Side-chain replacements in a minibinder against a single-stranded DNA-binding protein

The target was the single-stranded DNA-binding protein from Candidatus Pseudoruminococcus.

Target sequence: MLNKVMLQGRLTDYPELKHTKSNKAVVDFFLAVEENRAVNGERNSNFFRCEAWGSTAEFICKYFEKGQQIIVDGRLSSNTYTDKDNVKRTNIFIVVEGVNFCGAKSSEAQQKEFENSFDTDMDVIS

Starting binder sequence: GEGEPVPLLSYSELDKMSKEELAEYLLRRRRQAGGSYSEEDWNRMSYIAQNYPEAFYIYPELLEAQ

Computed backbone of the complex, before any changes:
């Protein structure tokens, strides 16, 4: 069955890589997606929970930071849990399958800039 | 005082809070988590994002990440 979501937004916080007990990489983050049209003079954002696994999680954590724009594609998923008051609650989230930078060359420039800065700092320190 | 840890709140407690109070709750829980949220914190953040999304942008920390 078809289940595809594509969003452009900004990370609301620094992505932090975690590992499961089976040592599989995972990252959870919120994506802020601004609505195209202001309502009553205010431009609203929607916030979507995203989850990525494996090499996708590692890539996101390595190349993206808080406030940076990101394009994600993936599928909607949900889980259900029971809270301490025995109320069933459902989380809806995006399982990320693909990731892209906004502005086709930004990722390479950012990576080169980081590497040059790191190499320069190492030379100065040593 | 103001620096004291904020406990993990129930969903009914979150429902009684203003958007400003929810924003402060999110900020203080972030500080306490040190970047490593528990699943219960993620569930609260998801709940707030779905029902009280304004709380996420009352503080301009998203805009200051650059």
């Amino acid at each position: 069955m078809l289940n595809k979501v594509m969003l452009q937004g900004r990370l609301t916080d620094y992505p932090e890589l975690k590992h499961t007990k089976s040592n599989k990489a995972v990252v959870d983050f919120f994506l802020a997606v601004e609505e195209n049209r202001a309502v009553n003079g205010e431009r609203n954002s929607n916030f979507f929970r995203c989850e990525a696994w494996g090499s996708t999680a590692e890539f996101i954590c390595k190349y993206f930071e808080k406030g940076q724009q990101i394009i994600v594609d993936g599928r909607l998923s949900s889980n259900t849990y029971t809270d301490k008051d025995n109320v069933k609650r459902t989380n809806i989230f995006i399982v990320v399958e693909g990731v892209n930078f906004c502005g086709a060359k930004s990722s390479e420039a950012q990576q080169k800039e980081f590497e040059n800065s790191f190499d320069t700092d190492m030379d100065v320190i040593s | 005082g103001e620096g004291e840890p904020v406990p993990l709140l129930s969903y009914s407690e979150l429902d009684k809070m203003s958007k400003e109070e929810l924003a402060e709750y999110l900020l203080r829980r972030r500080r306490q988590a040190g970047g490593s949220y528990s699943e219960e914190d993620w569930n609260r953040m998801s709940y707030i994002a779905q029902n009280y999304p304004e709380a996420f942008y009352i503080y301009p920390e998203l805009l200051e990440a650059q």

All structures and binding outcomes described here were predicted by computer, and none was measured.

The first candidate carried N43Y in helix 3 of the starting binder, which had no reliably placed pose, so no partners could be assigned to N43. The predicted effect was unfavorable for binding. The tyrosine variant was just as unsettled, leaving no contacts to explain the loss, and the starting binder remained the current lead.

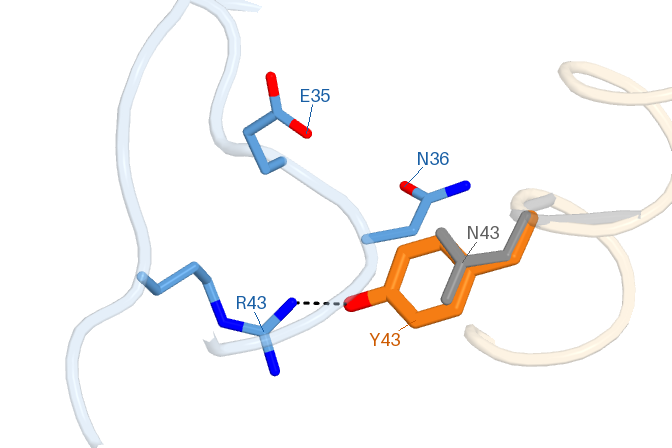
N43Y near target E35, N36 and R43, with the old binder laid onto the new pose; close-ups show the old side chain in gray, the new one in orange and target residues in blue. Only one of the repeated predictions is pictured each time, with dashes for its possible hydrogen bonds; some don't hold up in repeat predictions, and the text doesn't count them.

The next candidate paired N43R with Y57L in helix 4, again at positions without known partners. Introduced into the binder, the pair compromised its predicted affinity. No dependable pose emerged, and the cost could not be divided between the two replacements.

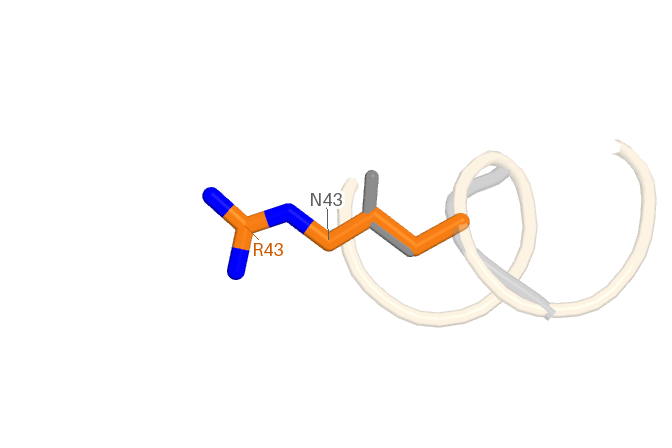
N43R, with the old binder laid onto the new pose and no target residue near enough to draw.

Y37N, in a binder loop, was then combined with W42F and N43D in helix 3. None of the original residues had assignable contacts. With the current lead as reference, computed affinity decreased. The binder's placement stayed uncertain, so no structural reason could be given.

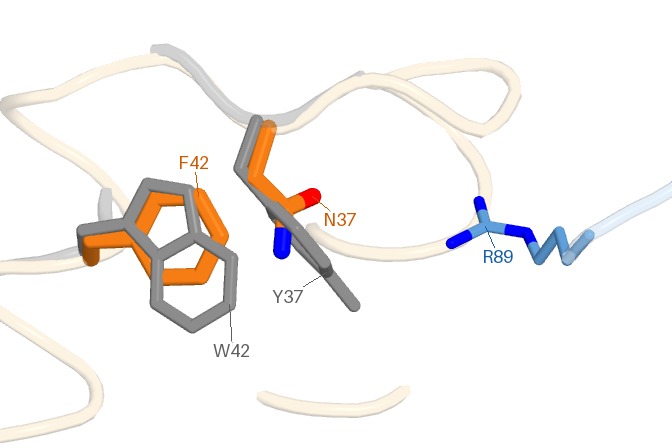
W42F and Y37N with target R89, the old binder superimposed on the new pose.

Another candidate joined W42N in helix 3, P53L in helix 4 and Q66L at the binder's C-terminus, all still without defined partners. The computed verdict was detrimental. This combination added two hydrophobic side chains and removed a large aromatic one, but it yielded no trustworthy interface in which to judge them.

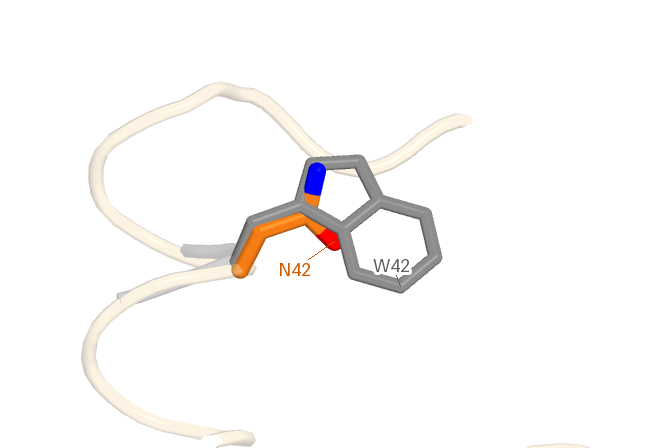
W42N, with the old binder superimposed on the new pose and no target residue within drawing range.

E39W in helix 3 came next, with L62F and A65M in helix 4, where the old residues likewise had no established contacts. The modelled effect was unfavorable for binding. Although all three replacements added hydrophobic bulk, the binder still found no definite place on the target.

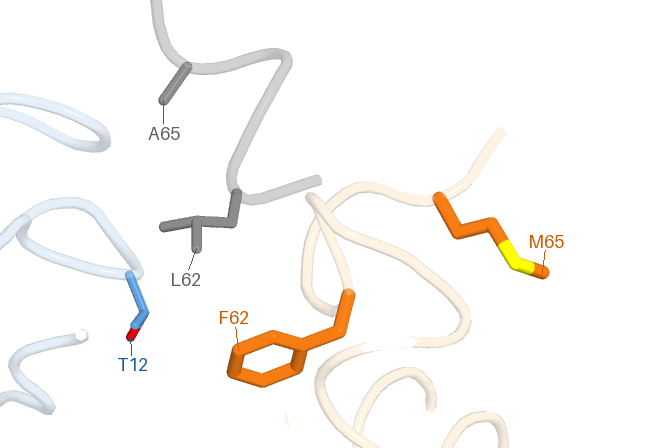
L62F and A65M with target T12, the old binder overlaid on the new pose.

Y57S was tried alone, replacing a helix 4 tyrosine whose partners were unknown. Introduced into the binder, it gave an improved predicted affinity. The binder now took a defined pose, with S57 just grazing target F47. So faint a contact hardly explained the gain, and removing bulk may instead have let the helix approach the target. That would fit the earlier loss with the larger leucine, although N43R had accompanied it. Y57S was carried forward in the current lead.

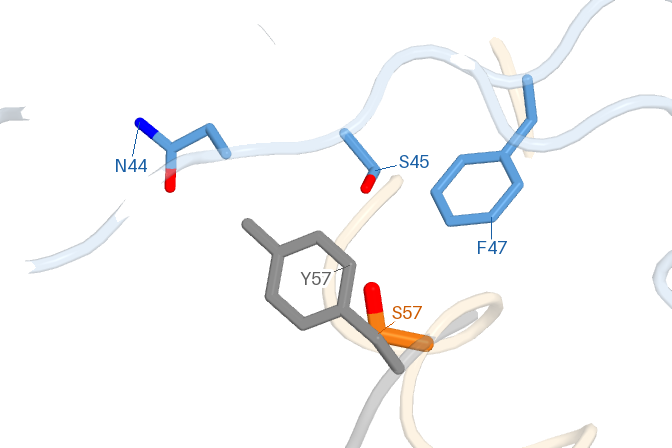
Y57S beside target N44, S45 and F47.

On that background, E61K and L63I were made together in helix 4. Binder E61 had no persistent partner, while L63 rested against target D13 and K66. Relative to the current lead, predicted affinity increased greatly. K61 also lacked a regular contact, I63 kept the leucine's partners, and binder P60 came to lie against target T12. The branching of isoleucine may have seated the helix differently, or the charge reversal may have acted at a distance, but neither was tested alone. Both joined the current lead.

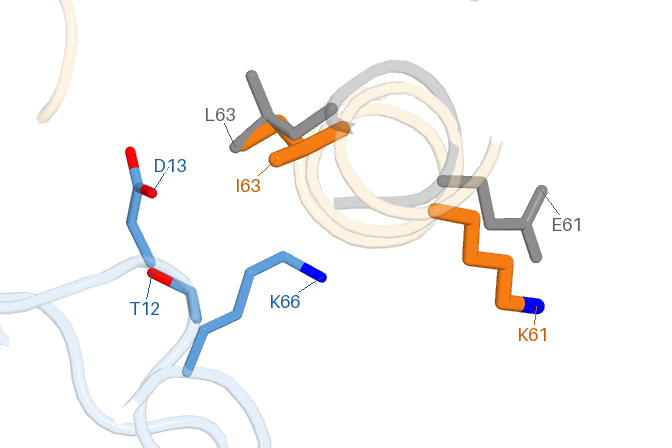
L63I and E61K with target T12, D13 and K66.

The following candidate carried Y11H in helix 1 and F56H in helix 4. Binder Y11 had lain against target Y81, D83 and R89 and hydrogen-bonded to Y81, while binder F56 had pressed against target F30 and F47. The computed verdict was strongly detrimental. H11 kept the hydrogen bond but lost D83, and H56 kept F47 but lost F30. Histidine is smaller and more polar than either original residue, so it probably covered these surfaces less well, though each replacement's share was unknown.

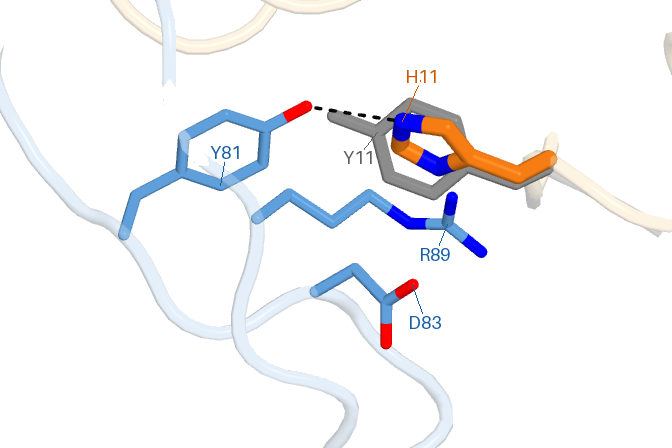
Y11H among target Y81, D83 and R89.

N43D was then made on its own. In the current lead, this helix 3 asparagine leaned on target Y81 and hydrogen-bonded to target N91. The predicted effect was highly unfavorable for binding. D43 retained both interactions, so the contacts did not explain the result. Aspartate has nearly the shape of asparagine, but its charged side chain cannot donate a hydrogen bond and is costlier to remove from water, which may have mattered here.

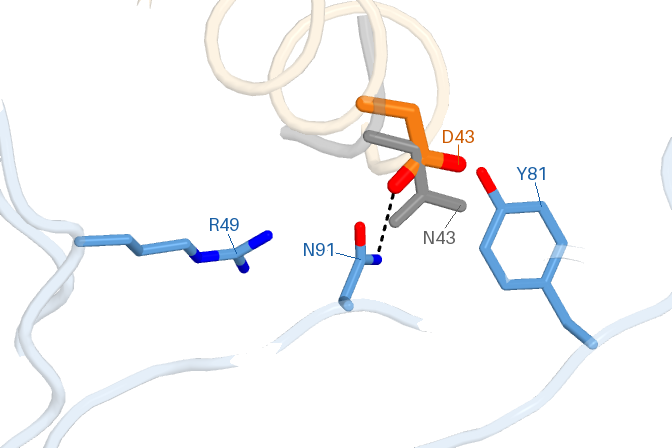
N43D with target R49, Y81 and N91.

The next candidate combined E39D, F56H and E64D. Binder E39 had only brushed target N79, F56 had sat against target F30 and F47, and E64 had no regular partner. Together, the replacements severely compromised modelled affinity. The pose shifted, with D39 making no lasting contact, H56 still meeting both phenylalanines, and D64 forming a salt bridge to target K66. F56H had now appeared in two large losses, suggesting that a polar ring suited this aromatic patch poorly, although neither candidate isolated it.

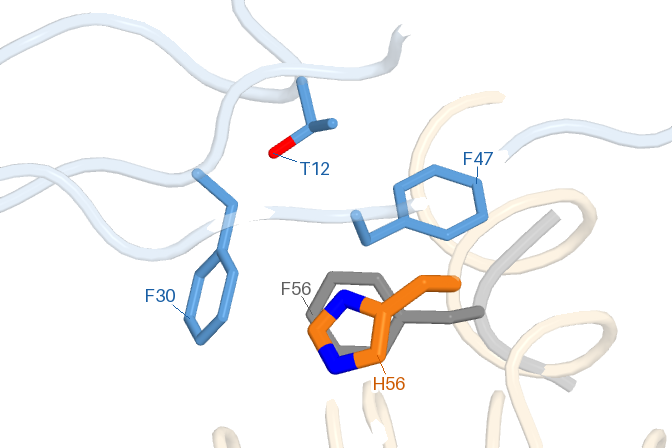
F56H with target T12, F30 and F47.

E39Q in helix 3 was then tried with E54K and P60V in helix 4. Binder E39 had its faint contact with target N79, E54 had no consistent partner, and P60 touched target T12 and made a backbone hydrogen bond to target K66. Against the current lead, predicted affinity increased.

V60 lay against both T12 and F47 of the target, while Q39 only skimmed target R49 and K54 found no stable partner. Elsewhere, binder S46 gained a hydrogen bond to R49, binder S57 settled against F47 as P53 left it, and binder R30 drew near the similarly charged target K66. Valine plausibly extended the hydrophobic cover over F47, but the gain belonged to the set as a whole. All three replacements entered the current lead.

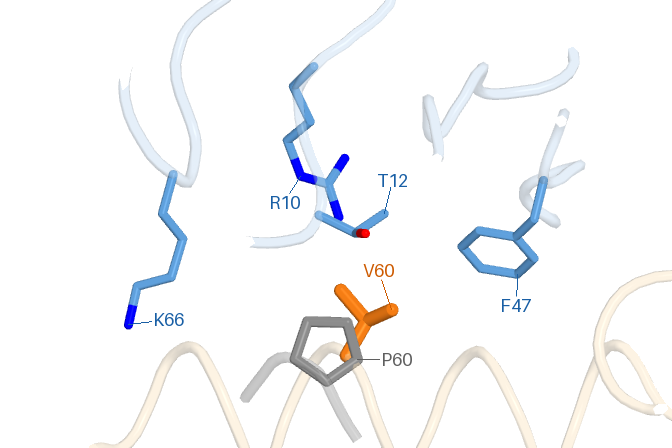
P60V with target R10, T12, F47 and K66.

R30E in helix 2 was next paired with Q39H. Binder R30 had rested on target D13 and formed a salt bridge with it, despite lying near target K66, and Q39 had lightly touched target R49. The modelled verdict was strongly detrimental. E30 placed a negative charge beside D13, and H39 had no lasting contact. Binder S36 and Y37 gained backbone hydrogen bonds to target E16 and K18, respectively, without rescuing the candidate. Turning an attraction into a repulsion was the likeliest cause, though Q39H may have contributed.

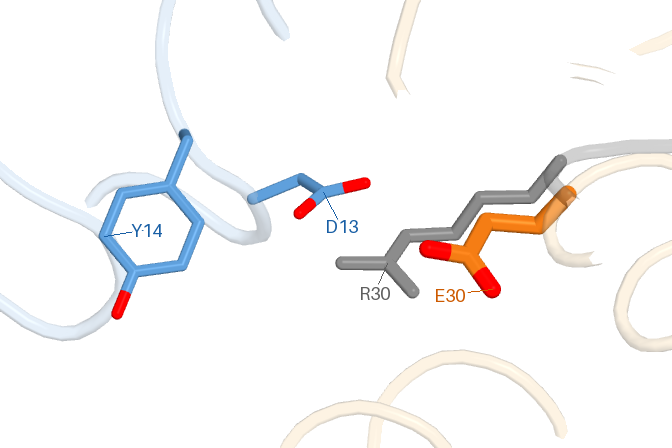
R30E beside target D13 and Y14.

N43I replaced the helix 3 asparagine that touched target Y81 and hydrogen-bonded to target N91. Its predicted effect was unfavorable for binding. I43 still met Y81, but its nonpolar side chain could not make the hydrogen bond. Binder S46 picked up a bond to N91, while binder I63 lost its packing against target K66. Hydrophobic contact alone seemed an inadequate substitute for the amide.

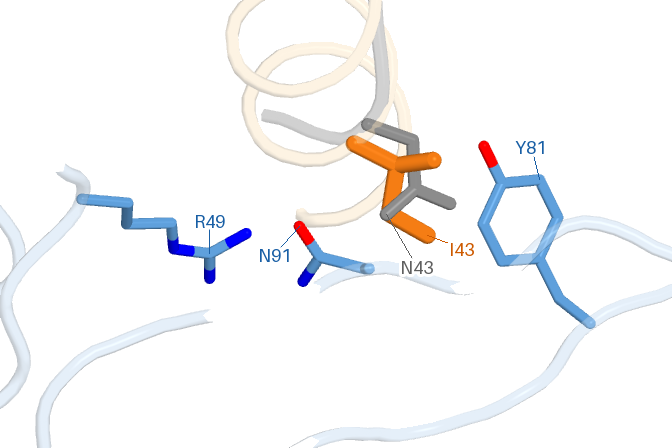
N43I with target R49, Y81 and N91.

F56K changed the helix 4 ring that lay against target F30 and F47. Introduced into the binder, it left predicted affinity severely compromised. K56 instead contacted target E42 and formed a salt bridge with it, while binder V60 lost target F47 and binder I63 lost target D13. A new ion pair apparently could not repay the loss of aromatic packing and of neighboring contacts along the helix. This single replacement gave the clearest evidence that F56 mattered.

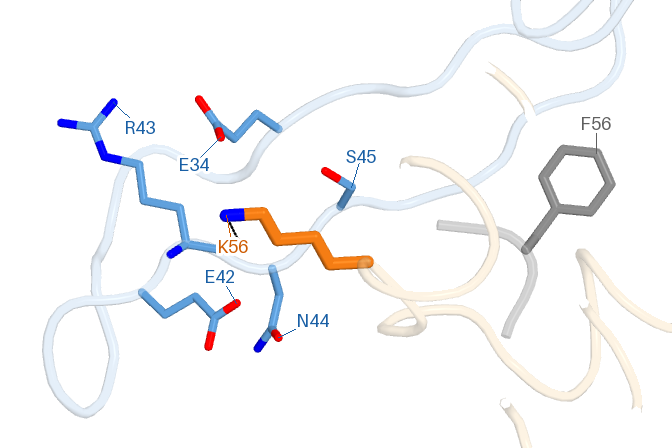
F56K with target E34, E42, R43, N44 and S45, the old binder overlaid on the new pose.

V60L added one carbon to the helix 4 side chain that met target T12 and F47. Compared with the current lead, computed affinity decreased sharply. L60 kept both partners, but binder S57 lost its packing against F47, R30 its packing against target D13, and E64 a salt bridge that it made to target R10 in the current lead. Binder P53 returned to F47, and K54 hydrogen-bonded to target N44. The longer leucine probably fitted only by displacing its surroundings, which would explain how a conservative replacement could cost so much.

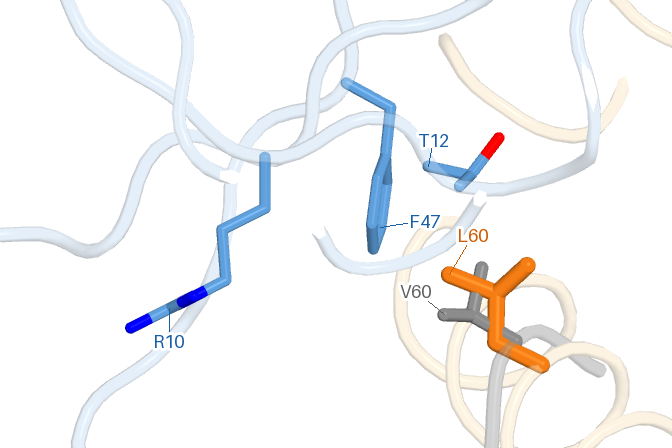
V60L with target R10, T12 and F47.

Y37E altered a binder loop tyrosine that made only glancing contact with target D13 and K18. The computed verdict was inconsequential, and the current lead was retained. E37 made a backbone hydrogen bond to K18. Since such different side chains fared about equally, this position probably contributed little through its side chain.

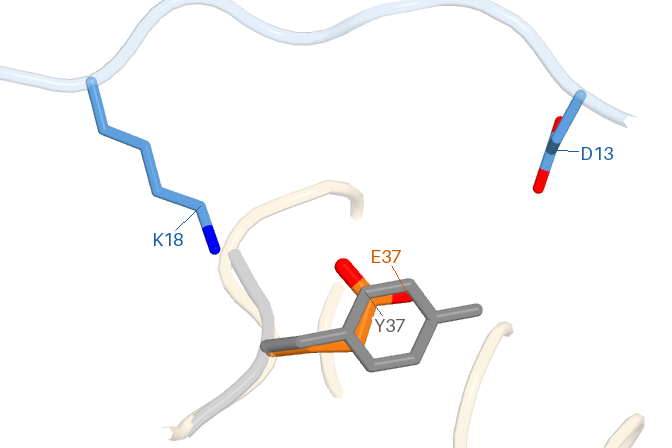
Y37E near target D13 and K18.

Y11F removed the hydroxyl from the helix 1 tyrosine, which hydrogen-bonded to target Y81 and lay against target Y81, D83 and R89. The predicted effect was neutral for binding, and the replacement was not carried forward. F11 lost the hydrogen bond but preserved the packing. Histidine had earlier kept the bond and lost some packing, albeit in a candidate that also carried F56H. The ring therefore seemed to matter more than the hydroxyl.

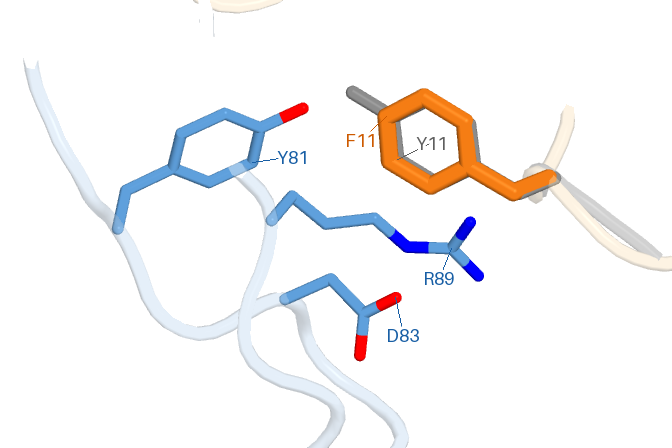
Y11F among target Y81, D83 and R89.

N43S shortened the binder residue that leaned on target Y81 and hydrogen-bonded to target N91. Once introduced, it compromised the binder's expected affinity. S43 made only marginal contact with target R49 and N91, and was probably too short to do either of the asparagine's jobs. Taken with aspartate and isoleucine, it suggested that this site needed reach, hydrogen bonding and neutrality together.

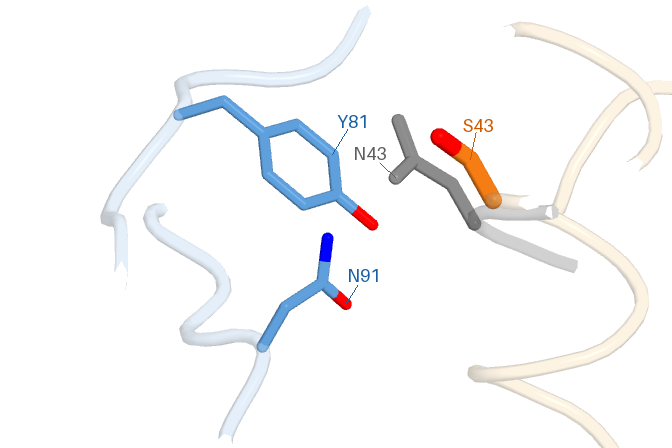
N43S with target Y81 and N91.

The best design overall was the lead carrying E39Q, E54K, Y57S, P60V, E61K and L63I. It was predicted to bind far better than the starting binder, through a confidently modelled interface.

Final binder sequence: GEGEPVPLLSYSELDKMSKEELAEYLLRRRRQAGGSYSQEDWNRMSYIAQNYPKAFSIYVKLIEAQ

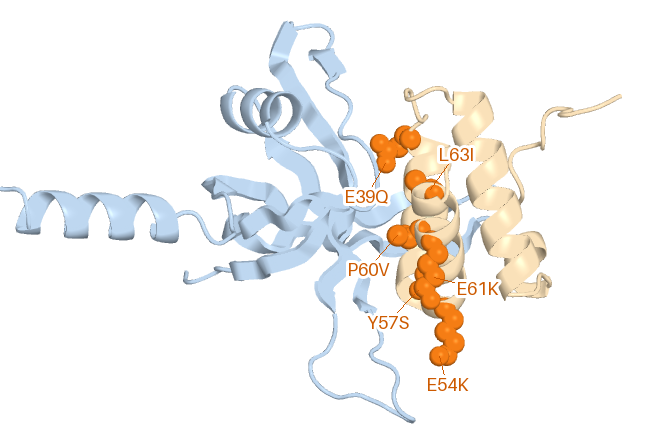
The whole final complex, with the target in pale blue, the binder in pale orange and the side chains that differ from the start as orange spheres.

Against this target, the predictions favored hydrophobic cover over the strand residues F30 and F47. Binder F56 spanned both, with W42, M45 and A49 also on F30, and W42 reaching target D28, F29 and R49, although those three helix 3 positions were never varied alone. Around target F47, the preferred binder residues were phenylalanine at 56, a small serine at 57 and a compact valine at 60.

Beyond that patch, the predictions favored a neutral amide at binder position 43 for target Y81 and N91, and either tyrosine or phenylalanine at 11 for target Y81, D83 and R89. Binder R30 supplied a positive partner for target D13, and I63 lay against target D13 and K66. Binder S46 hydrogen-bonded to target R49, and binder E64 paired with target R10, while loop position 37 tolerated glutamate.

The binder changes they argued against were lysine and probably histidine at 56, leucine at 60, every tested departure from asparagine at 43, and probably a negative charge at 30. New salt bridges or hydrogen bonds elsewhere did not restore predicted binding when these positions were disturbed.